A proline in an exposed loop, beside a patch of strands rich in isoleucine, marked this site on the epsilon subunit of F0F1 ATP synthase from Metamycoplasma. The binder was a helical miniprotein of 93 residues. All structures and effects on binding described here came from prediction, and none was measured.

Target sequence: MAKLFNITINTPDGLYLDEDIQIATFKTSQGYKGIMANATEFTAAIIPSKLILKYGDNTEKIYYVGTGIIHFKDNYMSIIINEISLTPLQKIKFEENEEAKKYSIIEQFSIKRNLIK

Starting binder: DKEVLRALLKFISKLMAVNESGMSPEEKNRRINEILSETMKELEKLFEGESDSPDDIDVRRMAVAMMSIVGEGKNPIPLLRAFKRILESLLAQ

Here is the predicted structure of the unmutated complex.
């Protein structure tokens, strides 16, 4: 009998998902990580990648996610990400280039916020 | 380490207050930009310290991720509550 834990995914547009799952697989700076029920508490930054959710009936869904934060404690996983889709993400990247290096992190966020209405 | 978390929690609380205010959309946007600027200055000062600790690096990446997500713009209350819960859990350790 597979043990389940609760996962919620929030985006800037609101709650995207709130379900019980068996395994979550995601990518951090240290590579892909798989989390099952009763794992110890952790917090990590998620980098753009696939998020693979395996459900109690062993079916899987693949989500494509952007940048985010994941926290797991007491069989509750909370994910906050800037973007999620069932299809590969095709967003116009604000890529740091030689000109972007002139700006502080604060200025870079302010510029990005003004571009994203 | 905990100073960064407290700065982030203060930041989230201020954003929630703005979202619940009766300000015009233009005033809210101006206030949010002020809060972003204030918070990033505080974080940059905290990050100027030399640190090779993996724990400090993880906290910095989390802070950058949070600020990046908030910089996307809409930030509805449920998202801000999710941030708040994470920060409060980390501070309680």
């Amino acid at each position: 009998m597979a043990k389940l834990f609760n996962i919620t995914i929030n985006t800037p547009d609101g709650l995207y998902l709130d379900e019980d799952i068996q395994i979550a697989t995601f990518k951090t700076s240290q590579g892909y990580k798989g989390i099952m029920a009763n794992a110890t508490e952790f917090t990590a930054a998620i980098i753009p990648s696939k998020l693979i959710l395996k459900y109690g009936d062993n079916t899987e869904k693949i989500y494509y996610v952007g940048t985010g934060i994941i926290h797991f404690k007491d069989n509750y996983m909370s994910i906050i990400i800037n973007e999620i889709s069932l299809t590969p993400l095709q967003k116009i990247k604000f890529e740091e280039n030689e000109e972007a290096k002139k700006y502080s992190i604060i200025e870079q966020f302010s510029i990005k916020r003004n571009l994203i209405k | 380490d905990k100073e960064v978390l407290r700065a982030l929690l203060k930041f989230i609380s201020k954003l929630m207050a703005v979202n619940e205010s009766g300000m015009s959309p233009e005033e809210k946007n101006r206030r949010i930009n002020e809060i972003l600027s204030e918070t990033m200055k505080e974080l940059e000062k905290l990050f100027e310290g030399e640190s090779d600790s993996p724990d400090d690096i993880d906290v910095r990446r989390m802070a950058v991720a949070m600020m990046s997500i908030v910089g996307e713009g809409k930030n509805p209350i449920p998202l801000l509550r999710a941030f708040k819960r994470i920060l409060e859990s980390l501070l309680a350790q």

At the start, the binder's third and fourth helices lay against target P12, I69 and I80, while its second helix met target I106, F109 and R113. Mutations always refer to the binder. Each mutant was built from, and compared with, the best design up to that point, called the parent sequence.

## M40N, V64A and K74R

This first mutant was predicted to improve binding and became the parent sequence. In the second helix, M40 had rested against target I106 and F109, whereas N40 only grazed I106. In the third, a faint contact with target F109 gave way to one between A64 and target I105. Loop residue R74 lacked the salt bridge K74 had made with target D13. These mostly thinner contacts did not explain the gain.

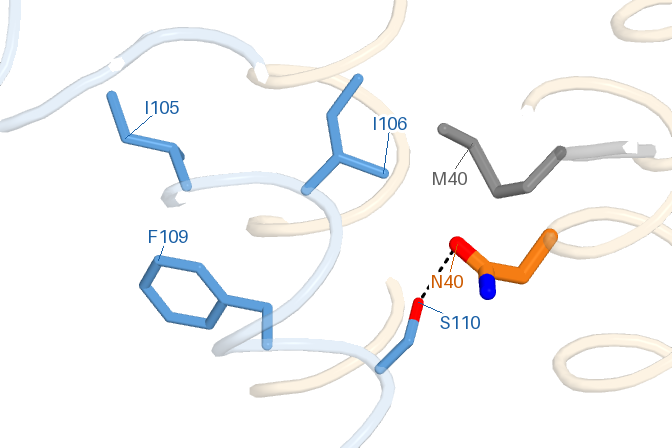
M40N near target I106 and F109, with the old side chain gray, the new one orange and target residues blue. Throughout, dashed lines are the polar contacts of just the one model drawn; a bond that most other predictions lack is treated as absent in the text.

## D58N and S89D

Together, D58N and S89D were predicted to be helpful, and both were carried forward. In the fourth helix, S89 had hydrogen bonded to target E41 and H71. D89 kept the bond to H71 and added a salt bridge with target K73, a natural partner for an acid. N58, in the third helix, brushed target T43 to A45, where D58 had made no lasting contact. Either mutation could have supplied the benefit.

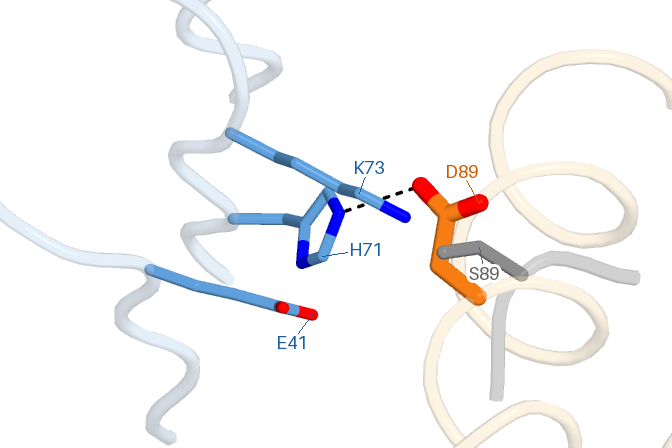
S89D with target E41, H71 and K73.

## L36E, L79Q and I86L

Predicted affinity was far lower with these three, and the binder sat in a different pose. In the fourth helix, Q79 gave up the leucine's contact with target T11 and hydrogen bonded to target N82 and the I81 backbone. L86 added target I80 to the existing H71 contact. Position 36 had no stable target contact either way, though a charge there might have disturbed the binder's fold.

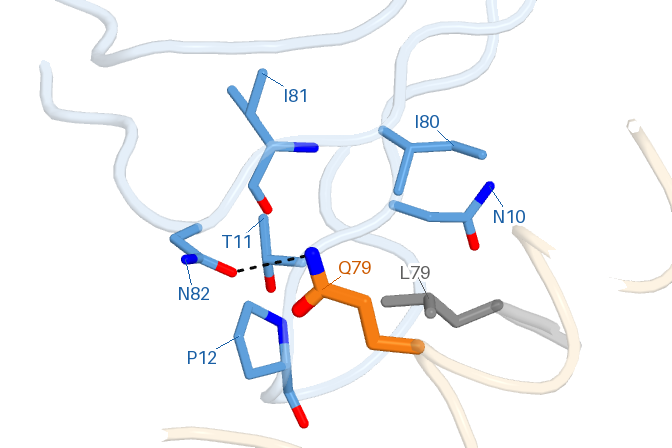
L79Q among target T11, P12, I80, I81 and N82.

## L79Q

Alone, L79Q was predicted to be harmful. The leucine had nestled against target T11, P12 and I80, but the glutamine retained only I80. A polar amide was probably a poor fit for this largely nonpolar spot.

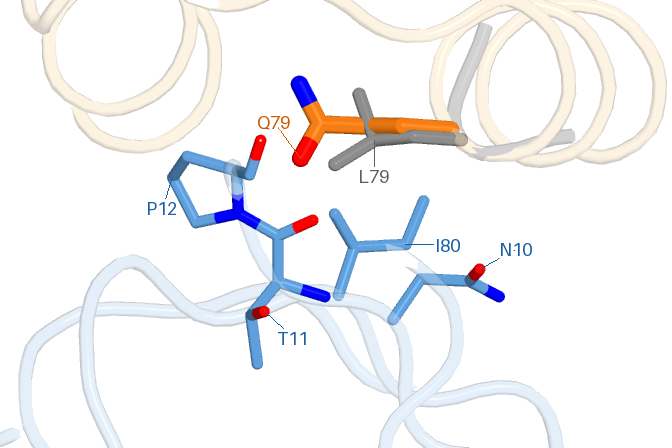
L79Q beside target T11, P12 and I80.

## E44F and A82W

This pair of aromatic substitutions was predicted to impair binding. F44, in the second helix, scarcely reached target I106. W82, in the fourth, added target S78 to the alanine's contact with I80. However, the pose moved, and binder I69 and P76 both lost target P12. The added bulk may have displaced the binder, though neither mutation was tested alone.

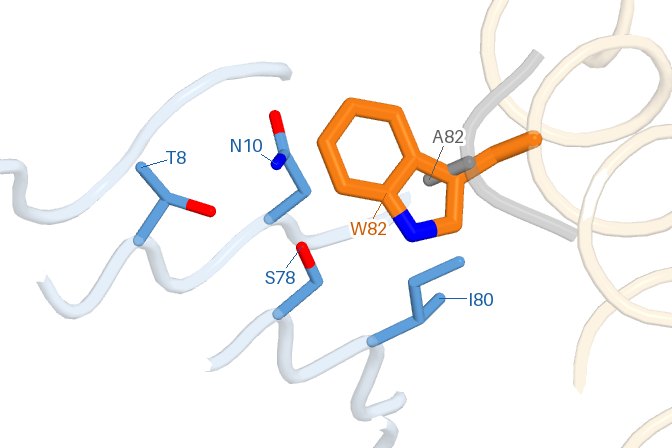
A82W near target S78 and I80.

## A65Y

Placing tyrosine at position 65 was predicted to be damaging. The alanine, in the third helix, had sat against target G68, while the ring spread over A45, T67, G68 and I69. The binder shifted, its M62 leaving target A44 and its F83 leaving target I69. This close approach to the strands seemed to suit a small side chain.

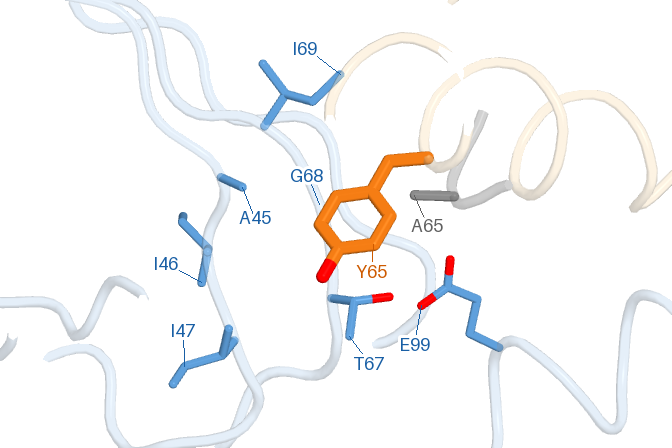
A65Y against target A45, T67, G68 and I69.

## D89Y and L90F

D89Y with L90F was predicted to be severely damaging. In the parent sequence, D89 had engaged target H71 and K73, and L90 had leaned on target T43. The mutant could not be placed reliably, so its contacts were unknown. Losing the charge, crowding the helix end, or both could have been responsible.

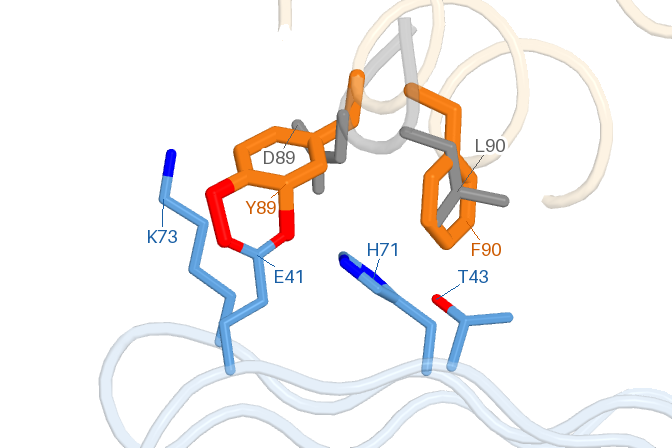
D89Y and L90F with target E41, T43, H71 and K73.

## E72A

E72A was predicted to be harmless but brought no gain, so it was not kept. The glutamate, in the third helix, had hydrogen bonded to target N82, whereas alanine just skimmed target P12. The bond appeared dispensable, as exposed hydrogen bonds competing with water often are.

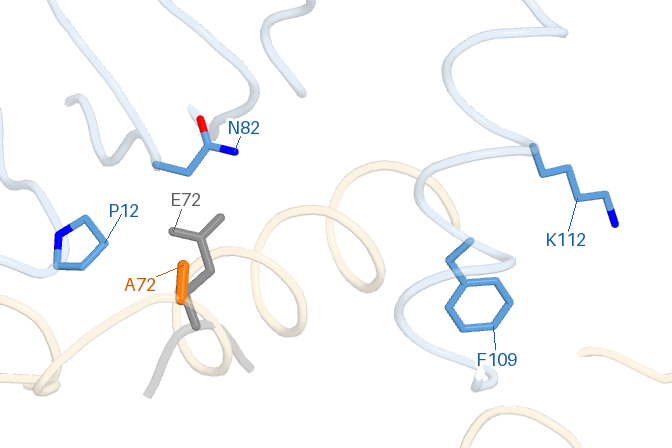
E72A near target P12 and N82.

## S68Q

S68Q was predicted to be advantageous and joined the parent sequence. The serine, in the third helix, had made only glancing contact with target K112. Glutamine settled against target T67 as the pose adjusted and binder I69 lost target P12. The longer polar side chain may have filled a gap that serine could not span.

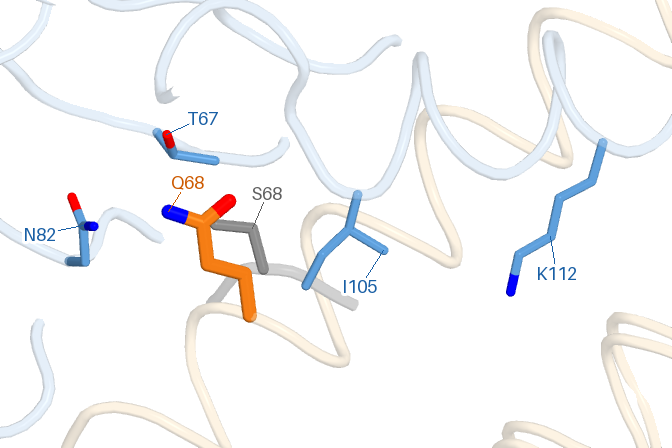
S68Q with target T67, N82 and K112.

## S13Q

S13Q left predicted affinity about the same and was not retained. Neither side chain at this first-helix position made lasting contact with the target. A salt bridge appeared between binder R74 and target D13, without evident benefit.

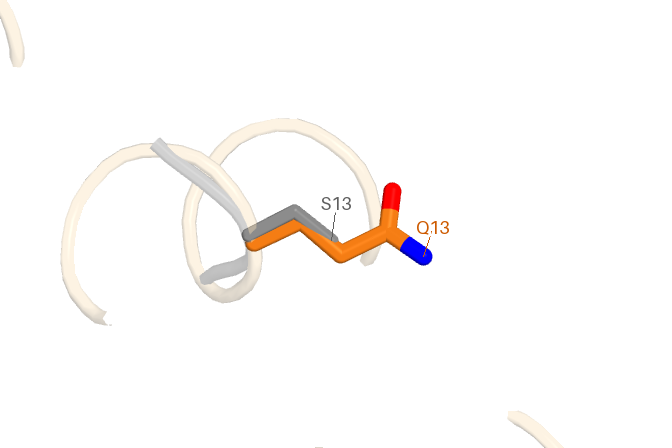
S13Q, with no target residue close enough to be drawn.

## L79Q alongside Q68

In the updated parent sequence, L79Q was again predicted to impair binding. Glutamine kept target P12 and I80, lost T11, and hydrogen bonded to N82 and the I81 backbone. The pose changed, sliding binder I69 from target I80 and I81 toward T67 and G68. The new hydrogen bonds apparently could not replace the leucine's nonpolar fit.

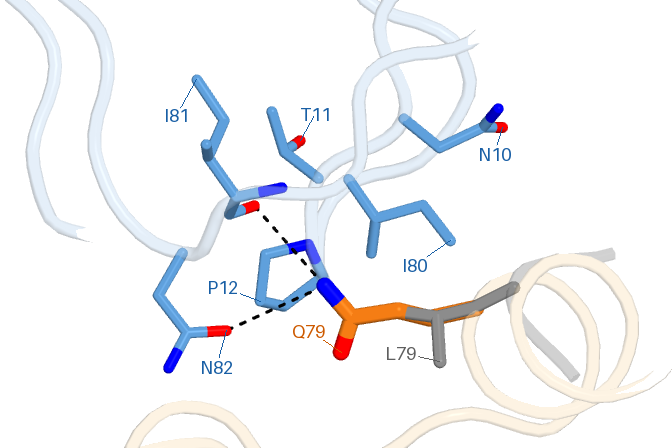
L79Q with target T11, P12, I80, I81 and N82.

## K41P and M62I

These two were predicted to be tolerated, with no real change, and the parent sequence stayed as it was. Position 41, in the second helix, had no stable target contact before or after. In the third helix, I62 preserved the methionine's contacts with target T43 and A44 and added target I69. Either hydrophobic side chain seemed adequate there.

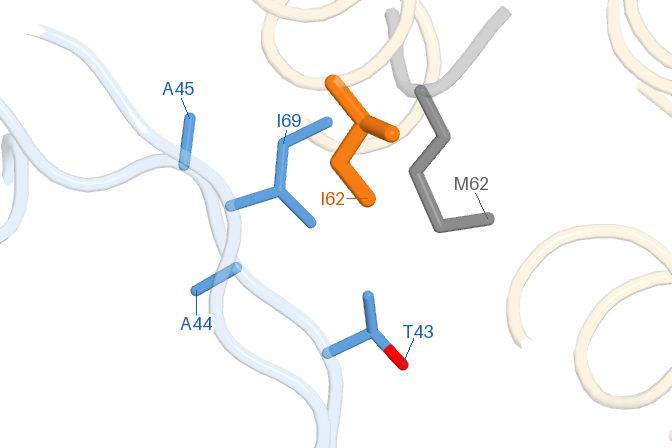
M62I against target T43, A44 and I69.

## K41P and L79Q

Combining K41P with L79Q was predicted to be very harmful. P41 remained clear of the target, Q79 lost target T11, and binder I69 again slid off target I80 and I81. Proline can strain a helix, but it had been tolerated alongside M62I, and the contacts did not explain why this drop was so large.

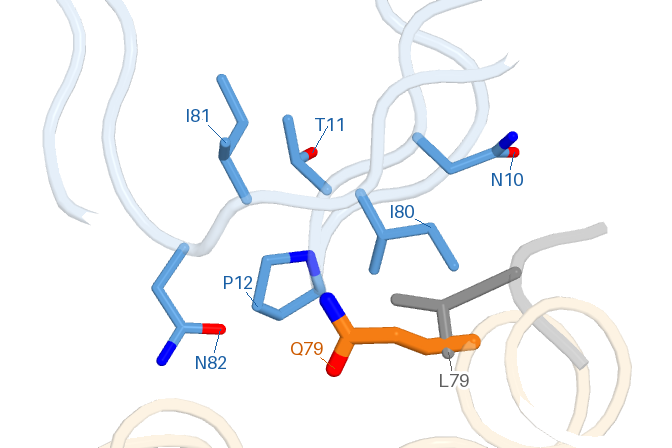
L79Q in the K41P mutant, near target T11, P12 and I80.

## K41P, D55E and L79Q

For this triple mutant, predicted affinity was lower than for the parent sequence. Neither P41 nor E55, in the third helix, formed a persistent target contact. Q79 held only target I80, and binder I69 moved in the same way as before. Given its effect alone, L79Q was the likeliest cause.

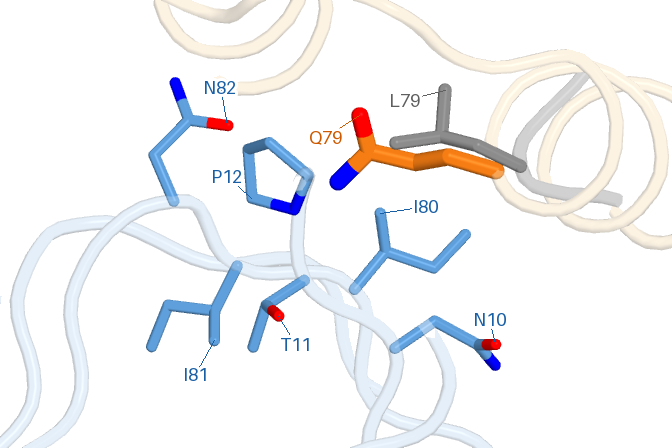
L79Q near target T11, P12 and I80, with the old binder laid onto the new pose.

## F47M, P76S and P78A

This set was predicted to be harmful. In the second helix, M47 lost the phenylalanine's light contacts with target F109 and R113. Loop residue P76 had lain against target P12, whereas S76 hydrogen bonded to the backbone of target P12 and G14. A78, in the fourth helix, remained marginal near target N10. Removing two prolines may have loosened this part of the binder.

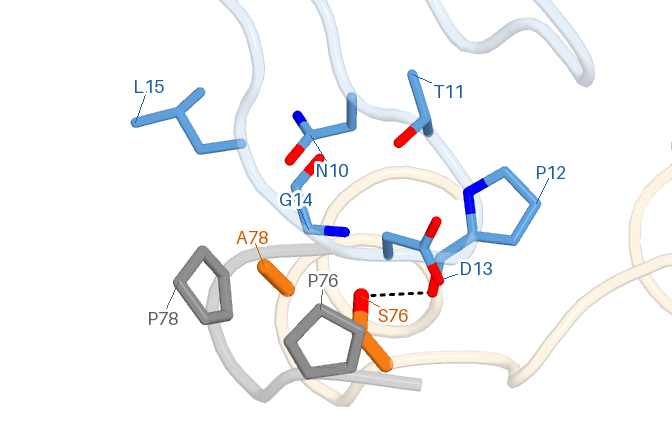
P76S and P78A near target N10, P12 and G14.

## P76S

By itself, P76S was also predicted to lower affinity. Serine exchanged the proline's packing against target P12 for a hydrogen bond to that residue's backbone. The proline probably offered both a nonpolar surface and a stiffer loop.

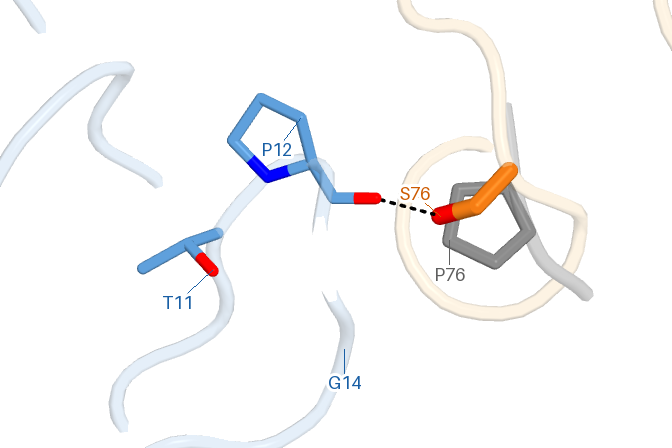
P76S beside target T11, P12 and G14.

## What the target wanted

The best design was the one obtained with S68Q, which also carried M40N, V64A, K74R, D58N and S89D. Its predicted binding was far better than that of the starting binder, and its interface was modelled with confidence.

Final binder: DKEVLRALLKFISKLMAVNESGMSPEEKNRRINEILSETNKELEKLFEGESDSPDDINVRRMAAAMMQIVGEGRNPIPLLRAFKRILEDLLAQ

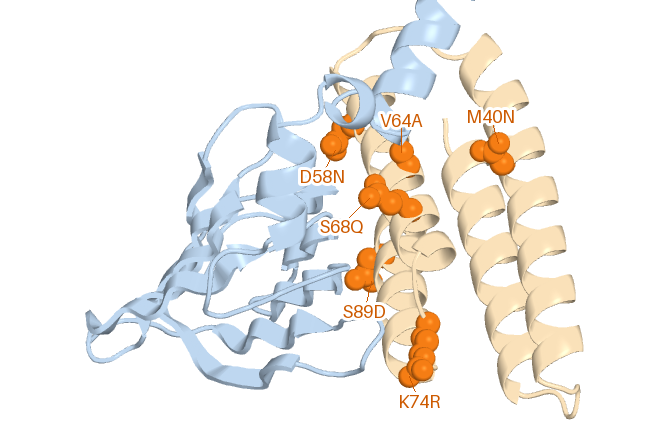
The final complex, with the target pale blue, the binder pale orange and side chains that differ from the start shown as orange spheres.

The predictions favored a nonpolar center, with binder L79 against target T11, P12 and I80, and binder P76 against target P12. Binder M66, I69 and F83 covered target I69, I80 and I81, although they were never mutated. A small residue suited binder position 65, and either methionine or isoleucine appeared to serve at 62.

Around this center, the predictions favored glutamine at binder position 68, against target T67. An acid at 89 facing target H71 and K73, and an asparagine at 58 bonding to the target T43 backbone, were favored as a pair. Binder E72 appeared optional.

The changes to avoid were glutamine at 79, serine at 76 and tyrosine at 65, along with the aromatic pairs at 44 and 82 or at 89 and 90. At the center of this site, the predictions preferred a snug nonpolar fit to extra hydrogen bonds or extra bulk.